A minibinder for a VOC family protein from Robertmurraya

The starting design is an 86-residue minibinder that lays five strands against its target, a VOC family protein from Robertmurraya.

Target sequence: MRVHHYGIEVKDMEKSISFYKKALHFQIEKKVKFMEEEIVFLRLEDVRLELFLGDHVNKVSHTHICFEVPCITEVLLRCKEYDYCIVEGPYELEIGWKTAFVTGPSNETIEFLQMSLR

Starting binder sequence: GDFYKFTSELKPDRDKDGNPIAILTFTDDYEDKDGDKYRELLKFVFRLLSNGRYRPVEAVMLVKNLDDPDDDDDEVFRQKFPPANQ

Backbone model:
Amino acid sequence: MRVHHYGIEVKDMEKSISFYKKALHFQIEKKVKFMEEEIVFLRLEDVRLELFLGDHVNKVSHTHICFEVPCITEVLLRCKEYDYCIVEGPYELEIGWKTAFVTGPSNETIEFLQMSLR
Amino acid sequence: GDFYKFTSELKPDRDKDGNPIAILTFTDDYEDKDGDKYRELLKFVFRLLSNGRYRPVEAVMLVKNLDDPDDDDDEVFRQKFPPANQ
Repeated sequence: MRVHHYGIEVKDMEKSISFYKKALHFQIEKKVKFMEEEIVFLRLEDVRLELFLGDHVNKVSHTHICFEVPCITEVLLRCKEYDYCIVEGPYELEIGWKTAFVTGPSNETIEFLQMSLR
Repeated sequence: GDFYKFTSELKPDRDKDGNPIAILTFTDDYEDKDGDKYRELLKFVFRLLSNGRYRPVEAVMLVKNLDDPDDDDDEVFRQKFPPANQ
């Protein structure tokens, strides 16, 4: 299990993209759709930021950490064994990606992402 | 009552060895469903290289329960980024 991205809520997508590109030299890696809204991934070496607009559907906080996992169903079953773990999802993104959000033991928002099987 | 405040800041600094860095900090104040108040910090450290480019050094997430004055920040996650081959 490894970090896929850090999620950041933004108010203005184009201004935010411009800021991170100019200030820190991030580059656009990929744009994807989630619930009819555009999500933008920015990359600088091993850091990936996911930018998303502030009217996101659910309890996702303004920031989160996303871990890439081989089997999201197995991870979510383990998470449900803990009383603090509130699970939202799984949701299906384009290209068969599956994602879910959970509350961690320190009340943090954690995302789990299962990308397409190979 | 809603207790929500989200801010970001990018500021120049120097590390302990005097090397120029930039610190990107996100501060997220929020209230959970039970009314408990939290402060989440997501902090990135980038090093400014002599060629004018930045490289990532570290990311850390800390969470504090604001309703428990004796609670220290919990380090939720830390990721270090090794330097690229020179």

The binder's Leu10, Leu24 and Phe26 meet target helix residues Phe19, Tyr20 and Leu24. Binder Leu42, Phe44, Phe46 and Pro56 cover a largely hydrophobic target surface that includes Tyr6, Leu44, Val47 and Leu49, while binder Asp28, Tyr30, Glu40 and Asp74 supply hydrogen bonds. All structures and outcomes here are computed predictions, and none comes from an experiment.

Each variant makes one or more swaps in the binder and is compared with the baseline, the best design so far.

What happens on swapping methionine 61 to alanine? The variant ranks about the same, and the baseline stays. Met61 rests against the target's Ile65, which alanine hardly reaches, so that contact appears dispensable.

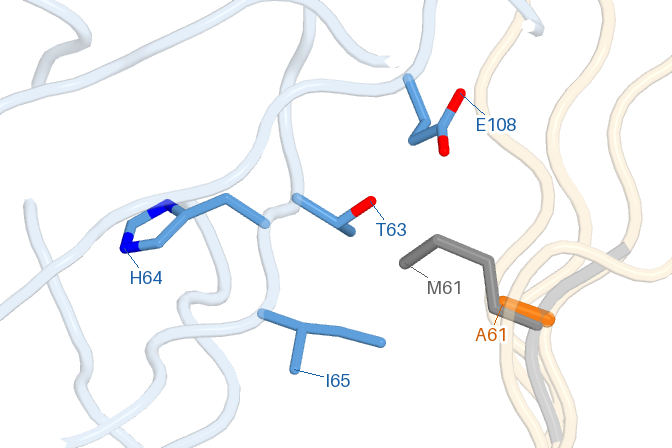
Methionine 61 to alanine, with the old side chain gray, the new one orange and target residues, including Ile65, blue. These views use one predicted model apiece and draw its polar contacts as dashes; the text follows the consensus of the predictions, so the two can differ.

How does the design fare with serine 8 to threonine, glutamate 31 to leucine and lysine 33 to arginine? It ranks higher and becomes the baseline. None of the old residues holds a lasting contact with the target. Now Arg33 lies against target Ile86 and Thr8 grazes target Tyr20, while Leu31 still has no steady partner. The added reach may help, but no single swap can be credited.

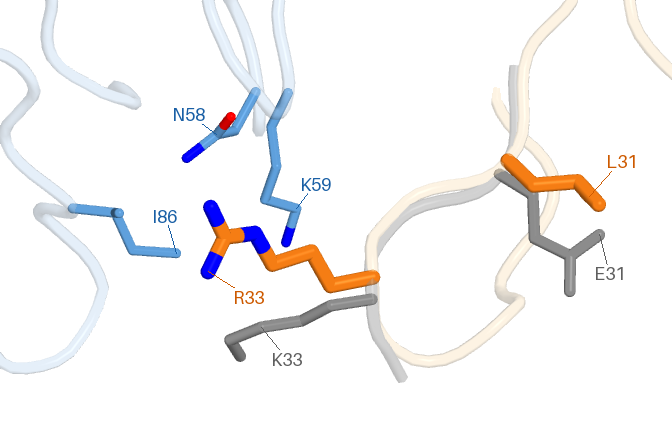
Lysine 33 to arginine and glutamate 31 to leucine, with target Asn58, Lys59 and Ile86.

What does phenylalanine 44 to alanine do? The variant is predicted to bind far worse and is dropped. The ring sits against the target's Tyr6, Val47 and Leu49, and alanine keeps none of these contacts. Its methyl group probably leaves a hollow in the hydrophobic interface.

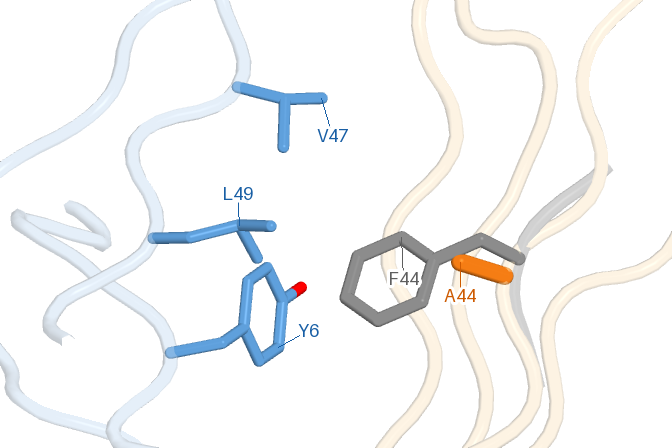
Phenylalanine 44 to alanine, with target Tyr6, Val47 and Leu49.

Does valine 76 to leucine make a difference? Predicted binding is essentially unchanged, so valine stays. Both side chains lean on the target's Glu108, and the longer one finds no additional partner.

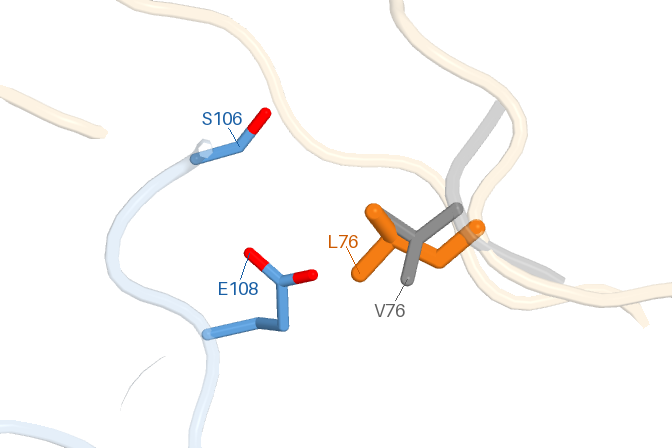
Valine 76 to leucine, with target Ser106 and Glu108.

What follows from leucine 24 to isoleucine, phenylalanine 44 to tyrosine and proline 56 to leucine together? The variant ranks far lower and is discarded. In the baseline, binder Leu24 meets target Tyr20, and binder Phe44 and Pro56 cover the patch around target Val47. The variant cannot be placed reliably on the target, so its contacts are unknown. A buried hydroxyl or altered side-chain shapes could spoil the fit, but the swaps cannot be judged separately.

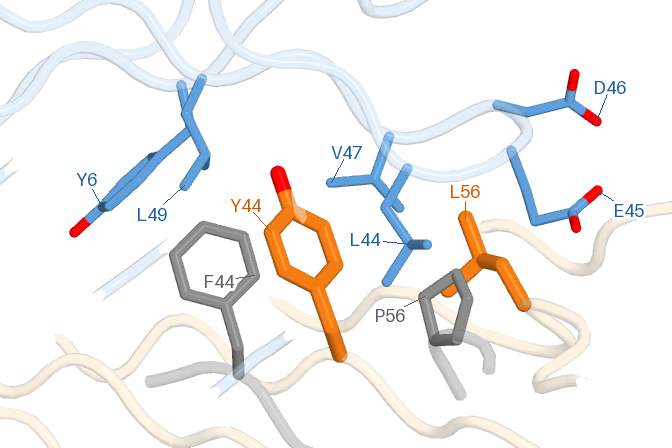
Phenylalanine 44 to tyrosine and proline 56 to leucine, with target Tyr6, Leu44, Val47 and Leu49.

How does tyrosine 30 to phenylalanine compare? It ranks level with the baseline and is not kept. Tyr30 touches target Ser61 and hydrogen-bonds to the backbone of target Asn107. Phenylalanine loses that bond but rests against Asn107, and a new hydrogen bond from binder Tyr38 to the same residue may compensate.

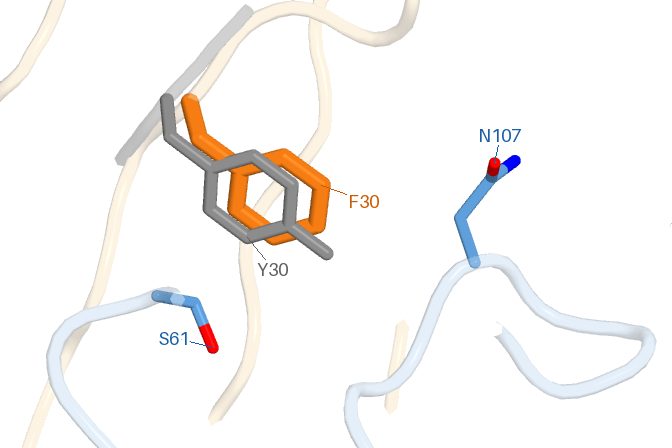
Tyrosine 30 to phenylalanine, with target Ser61 and Asn107.

What comes of pairing leucine 10 to alanine with phenylalanine 77 to proline? This is expected to be a much weaker binder, and the baseline stands. Leu10 contacts target Phe19 and Leu24, whereas alanine only brushes Phe19. Phe77 covers target Val3, Ile65 and Phe67, whereas proline only skims Phe67. Proline also lacks the backbone NH used in strand pairing, so lost packing at either site or a disturbed strand could be responsible.

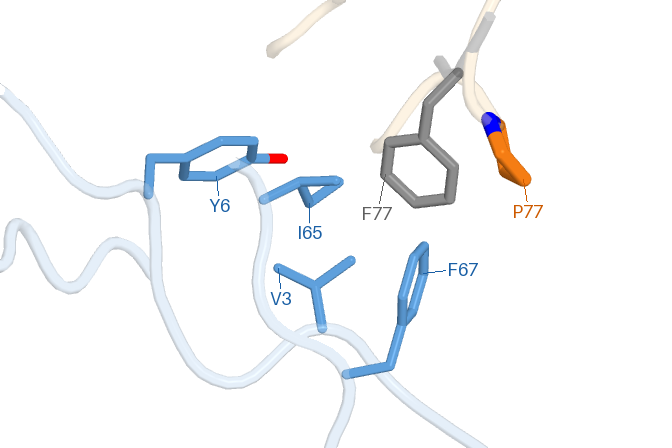
Phenylalanine 77 to proline, with target Val3, Tyr6, Ile65 and Phe67.

What is the effect of phenylalanine 6 to glutamine? The predicted effect is neutral, and phenylalanine remains. The ring's contacts with target Ile8, His62 and Thr63 give way to contact with target Glu9, including a hydrogen bond to its backbone. The trade appears roughly even.

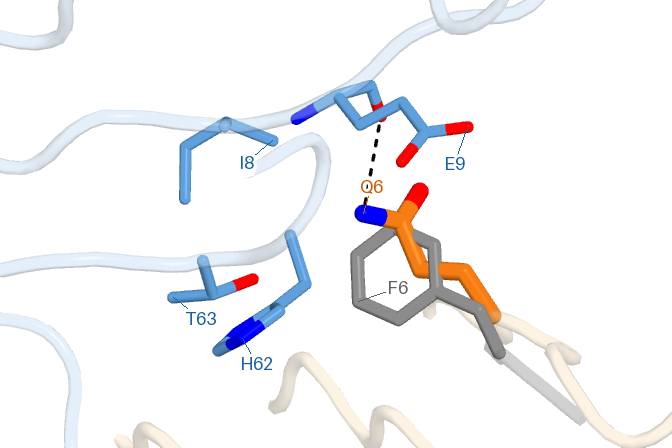
Phenylalanine 6 to glutamine, with target Ile8, Glu9, His62 and Thr63.

Where does aspartate 28 to threonine rank? It ranks alongside the baseline, which is retained. Aspartate hydrogen-bonds to the side chain and backbone of target His62. Threonine still touches His62 but bonds to target Thr63, suggesting that either small polar residue can serve here.

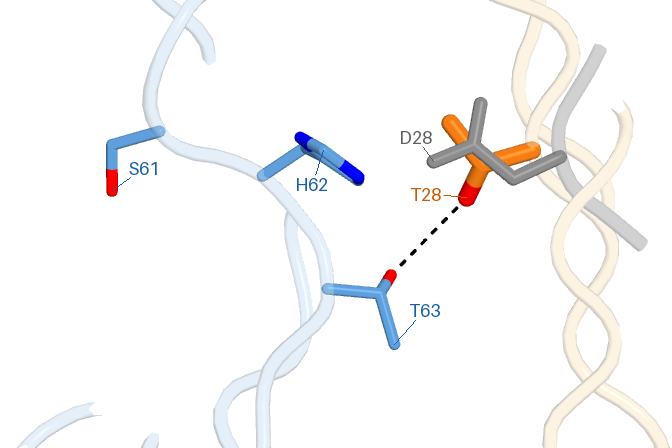
Aspartate 28 to threonine, with target Ser61, His62 and Thr63.

What about aspartate 29 to leucine together with glutamate 40 to glutamine? The variant is predicted to bind better, and both swaps enter the baseline. Position 29 has no lasting target contact before or after, and Gln40 hydrogen-bonds to target Thr63 as Glu40 does, so the contacts do not explain the gain. Removing negative charge, or leucine's greater preference for strands, might contribute.

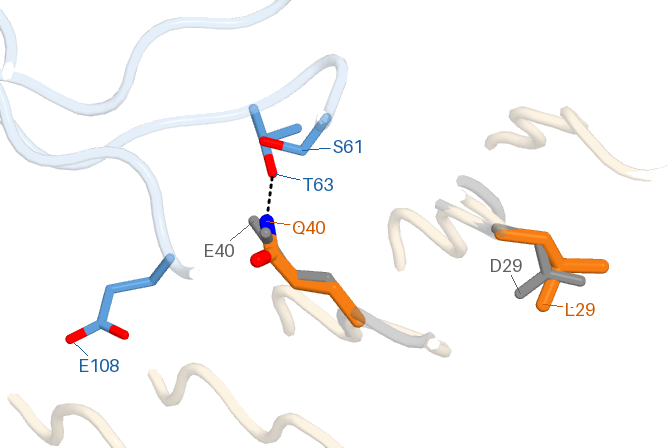
Glutamate 40 to glutamine and aspartate 29 to leucine, with target Ser61, Thr63 and Glu108.

How do tyrosine 30 to isoleucine and aspartate 74 to glutamate fare? Predicted binding is much the same, and neither is adopted. Ile30 touches target His62, giving up tyrosine's contacts with target Val60, Ser61 and Asn107. Glu74 preserves aspartate's hydrogen bond to target Ser106 despite its extra length.

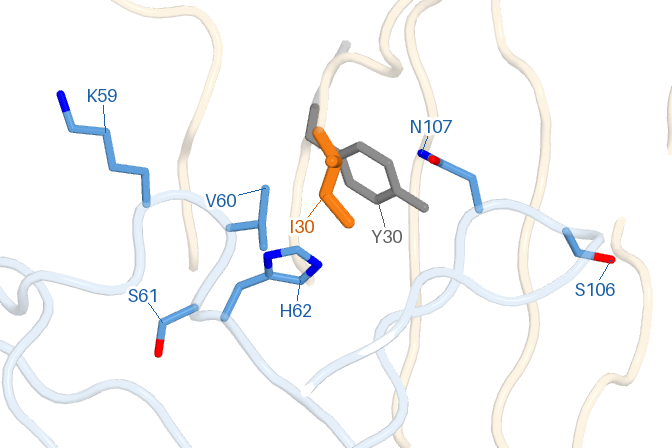
Tyrosine 30 to isoleucine, with target Val60, Ser61, His62 and Asn107.

What results from phenylalanine 6 to asparagine, proline 56 to tryptophan and phenylalanine 81 to lysine? Predicted binding is weaker, so the baseline holds. Asn6 trades the ring's packing for a hydrogen bond to the backbone of target Glu9. Trp56 loses proline's contact with target Leu44, but touches target Asp46 and Val47 and makes a backbone hydrogen bond with target Glu45. Lys81 replaces packing against target Asp46 and Val47 with salt bridges to Glu45 and Asp46. The new polar links may not repay the lost hydrophobic contact, though no one swap can be blamed.

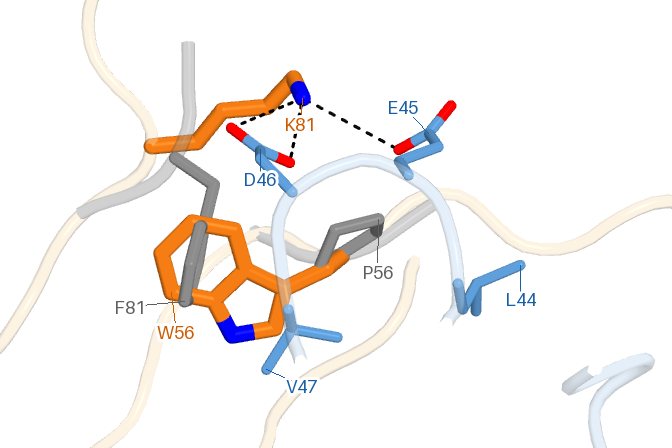
Proline 56 to tryptophan and phenylalanine 81 to lysine, with target Leu44, Glu45, Asp46 and Val47.

Does phenylalanine 6 to valine shift the ranking? The variant ranks about the same and is set aside. Valine gives up the contacts with target Ile8, His62 and Thr63 and only grazes target Glu9, while binder Tyr4 picks up His62. As with glutamine, the ring seems replaceable.

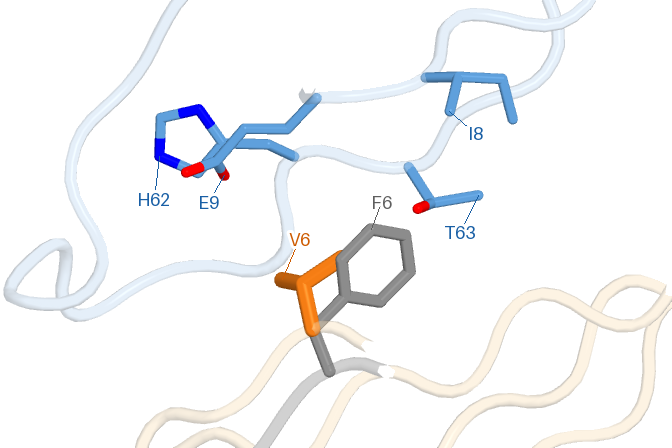
Phenylalanine 6 to valine, with target Ile8, Glu9, His62 and Thr63.

How does the design respond to leucine 42 to glutamine? The predicted effect is negative, and leucine stays. Leu42 lies against target Tyr6 and Thr63, while glutamine keeps only Tyr6. An amide here probably pays a price for shedding water without gaining a hydrogen bond to the target.

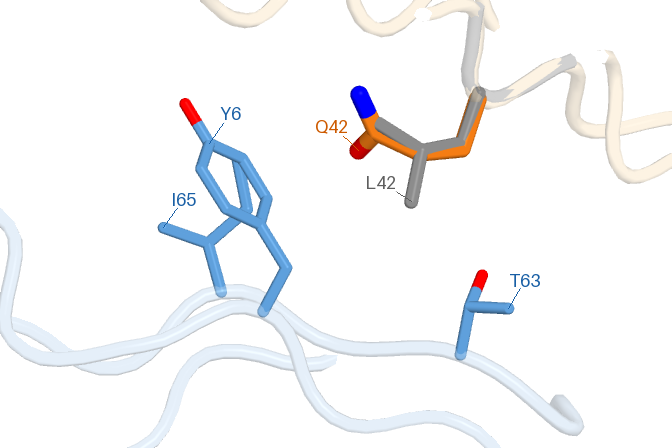
Leucine 42 to glutamine, with target Tyr6, Thr63 and Ile65.

What does tyrosine 30 to tryptophan bring? It is predicted to bind about as well, leaving the baseline in place. Tryptophan touches target Ser61 and Asn107 without tyrosine's hydrogen bond to the Asn107 backbone. Together with phenylalanine and isoleucine, it suggests that this bond is optional.

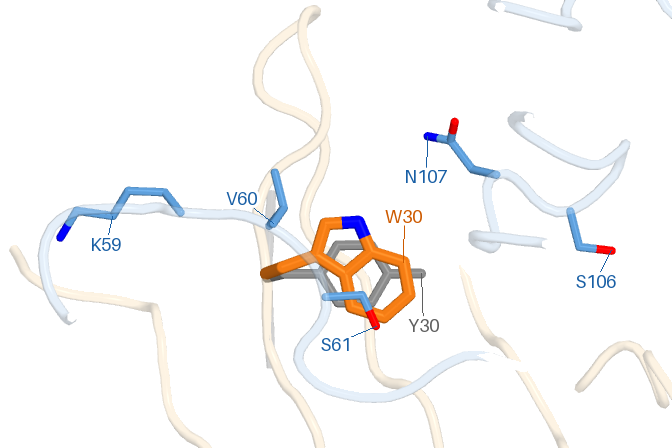
Tyrosine 30 to tryptophan, with target Val60, Ser61 and Asn107.

What happens with leucine 10 to tyrosine, phenylalanine 44 to leucine and phenylalanine 46 to methionine? Predicted binding is far weaker, and the swaps are dropped. Tyr10 retains the contacts with target Phe19 and Leu24. Binder Leu44, however, keeps target Val47 while losing Tyr6 and Leu49, and Met46 keeps target Leu24 and Phe26 while losing target Leu44. Thinner coverage of this patch is a plausible cause, in line with alanine at position 44, although any of the swaps may contribute.

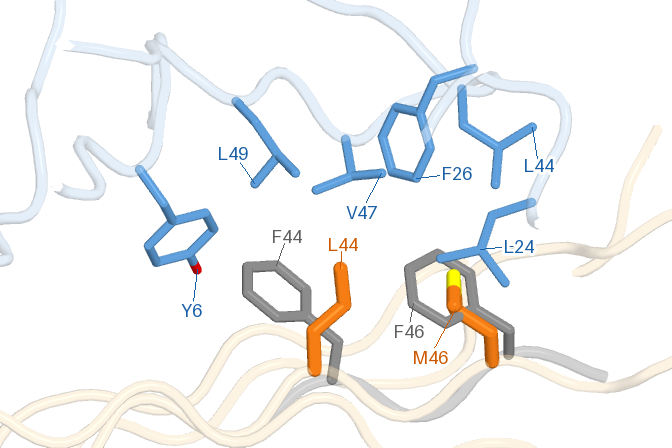
Phenylalanine 46 to methionine and phenylalanine 44 to leucine, with target Tyr6, Leu24, Phe26, Leu44, Val47 and Leu49.

How does phenylalanine 77 to histidine fare? The variant is expected to be a stronger binder and becomes the baseline. Phe77 contacts target Val3, Ile65 and Phe67. Histidine keeps Ile65 and both rests against and hydrogen-bonds to target Tyr6, which loses its bond to binder Gln79. Binder Phe81 also reaches that tyrosine, and binder Pro83 meets target Asp46. A ring able to hydrogen-bond probably suits the target's Tyr6, which is itself both aromatic and polar.

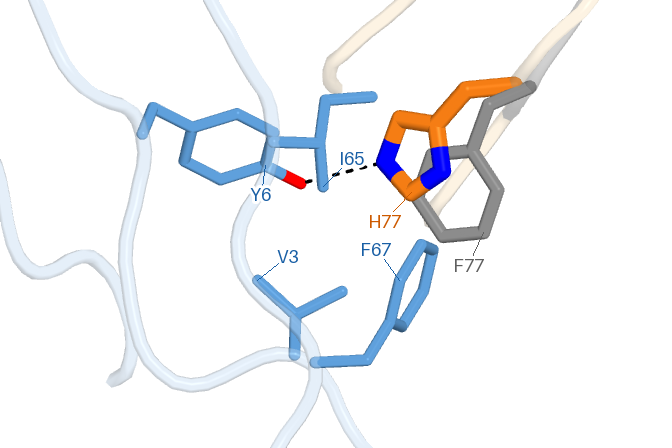
Phenylalanine 77 to histidine, with target Val3, Tyr6, Ile65 and Phe67.

What is the result of valine 63 to leucine? The ranking hardly moves, and valine is retained. Val63 sits against target Ser106, whereas leucine only brushes target Ser106 and Glu108. Close packing here appears to matter little.

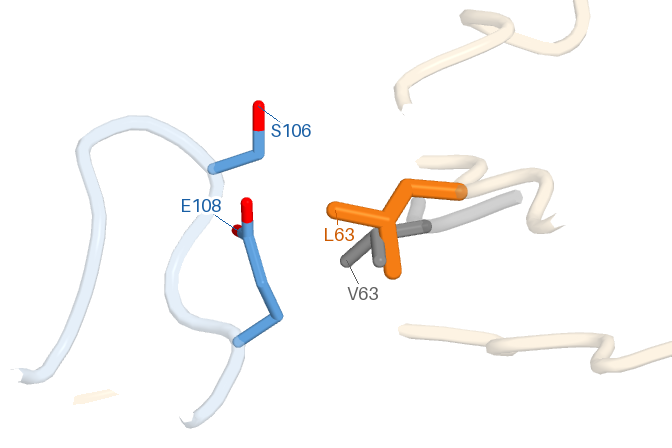
Valine 63 to leucine, with target Ser106 and Glu108.

Do tyrosine 38 to leucine and glycine 52 to histidine alter the prediction? The predicted effect is neutral, and neither is carried forward. Leu38 contacts target Asn107 as tyrosine does, and position 52 makes only glancing contact with target His25 either way.

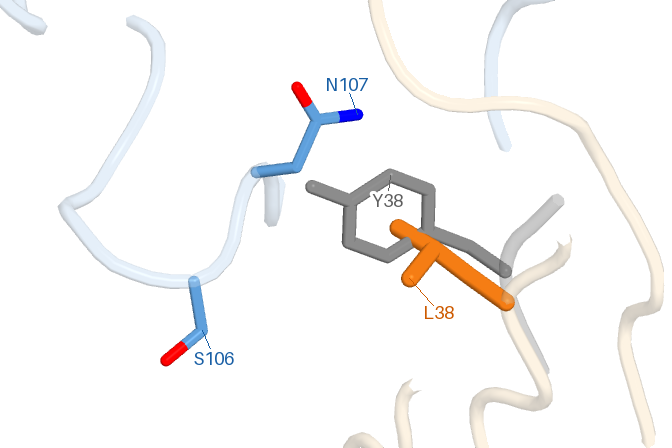
Tyrosine 38 to leucine, with target Ser106 and Asn107.

The best design overall ranks far higher than the start and has a confidently predicted interface. It carries serine 8 to threonine, aspartate 29 to leucine, glutamate 31 to leucine, lysine 33 to arginine, glutamate 40 to glutamine and phenylalanine 77 to histidine.

Final binder sequence: GDFYKFTTELKPDRDKDGNPIAILTFTDLYLDRDGDKYRQLLKFVFRLLSNGRYRPVEAVMLVKNLDDPDDDDDEVHRQKFPPANQ

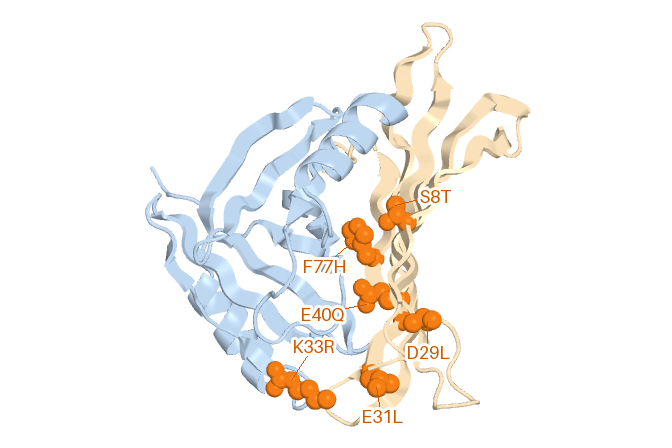
The whole final complex, with the target pale blue, the binder pale orange and side chains that differ from the start as orange spheres.

Against this target, the predictions favor a well-filled hydrophobic center. The clearest cases are phenylalanine at binder position 44, covering target Tyr6, Val47 and Leu49, and a nonpolar leucine at 42. Binder Leu10, Leu24, Phe46, Pro56 and Phe81 also look worth keeping, though the evidence comes only from combined swaps.

Beside that center, the predictions favor histidine at binder position 77, where it can hydrogen-bond to target Tyr6. They also favor binder Thr8, Leu31 and Arg33 as one group, and Leu29 with Gln40 as another. Binder positions 6, 28, 30, 38, 52, 61, 63, 74 and 76 accept some substitution without predicted gain. The changes to avoid are shrinking binder Phe44 and making Leu42 polar, and, less certainly, putting proline into the strand at 77 or trading hydrophobic contact near target Val47 for salt bridges.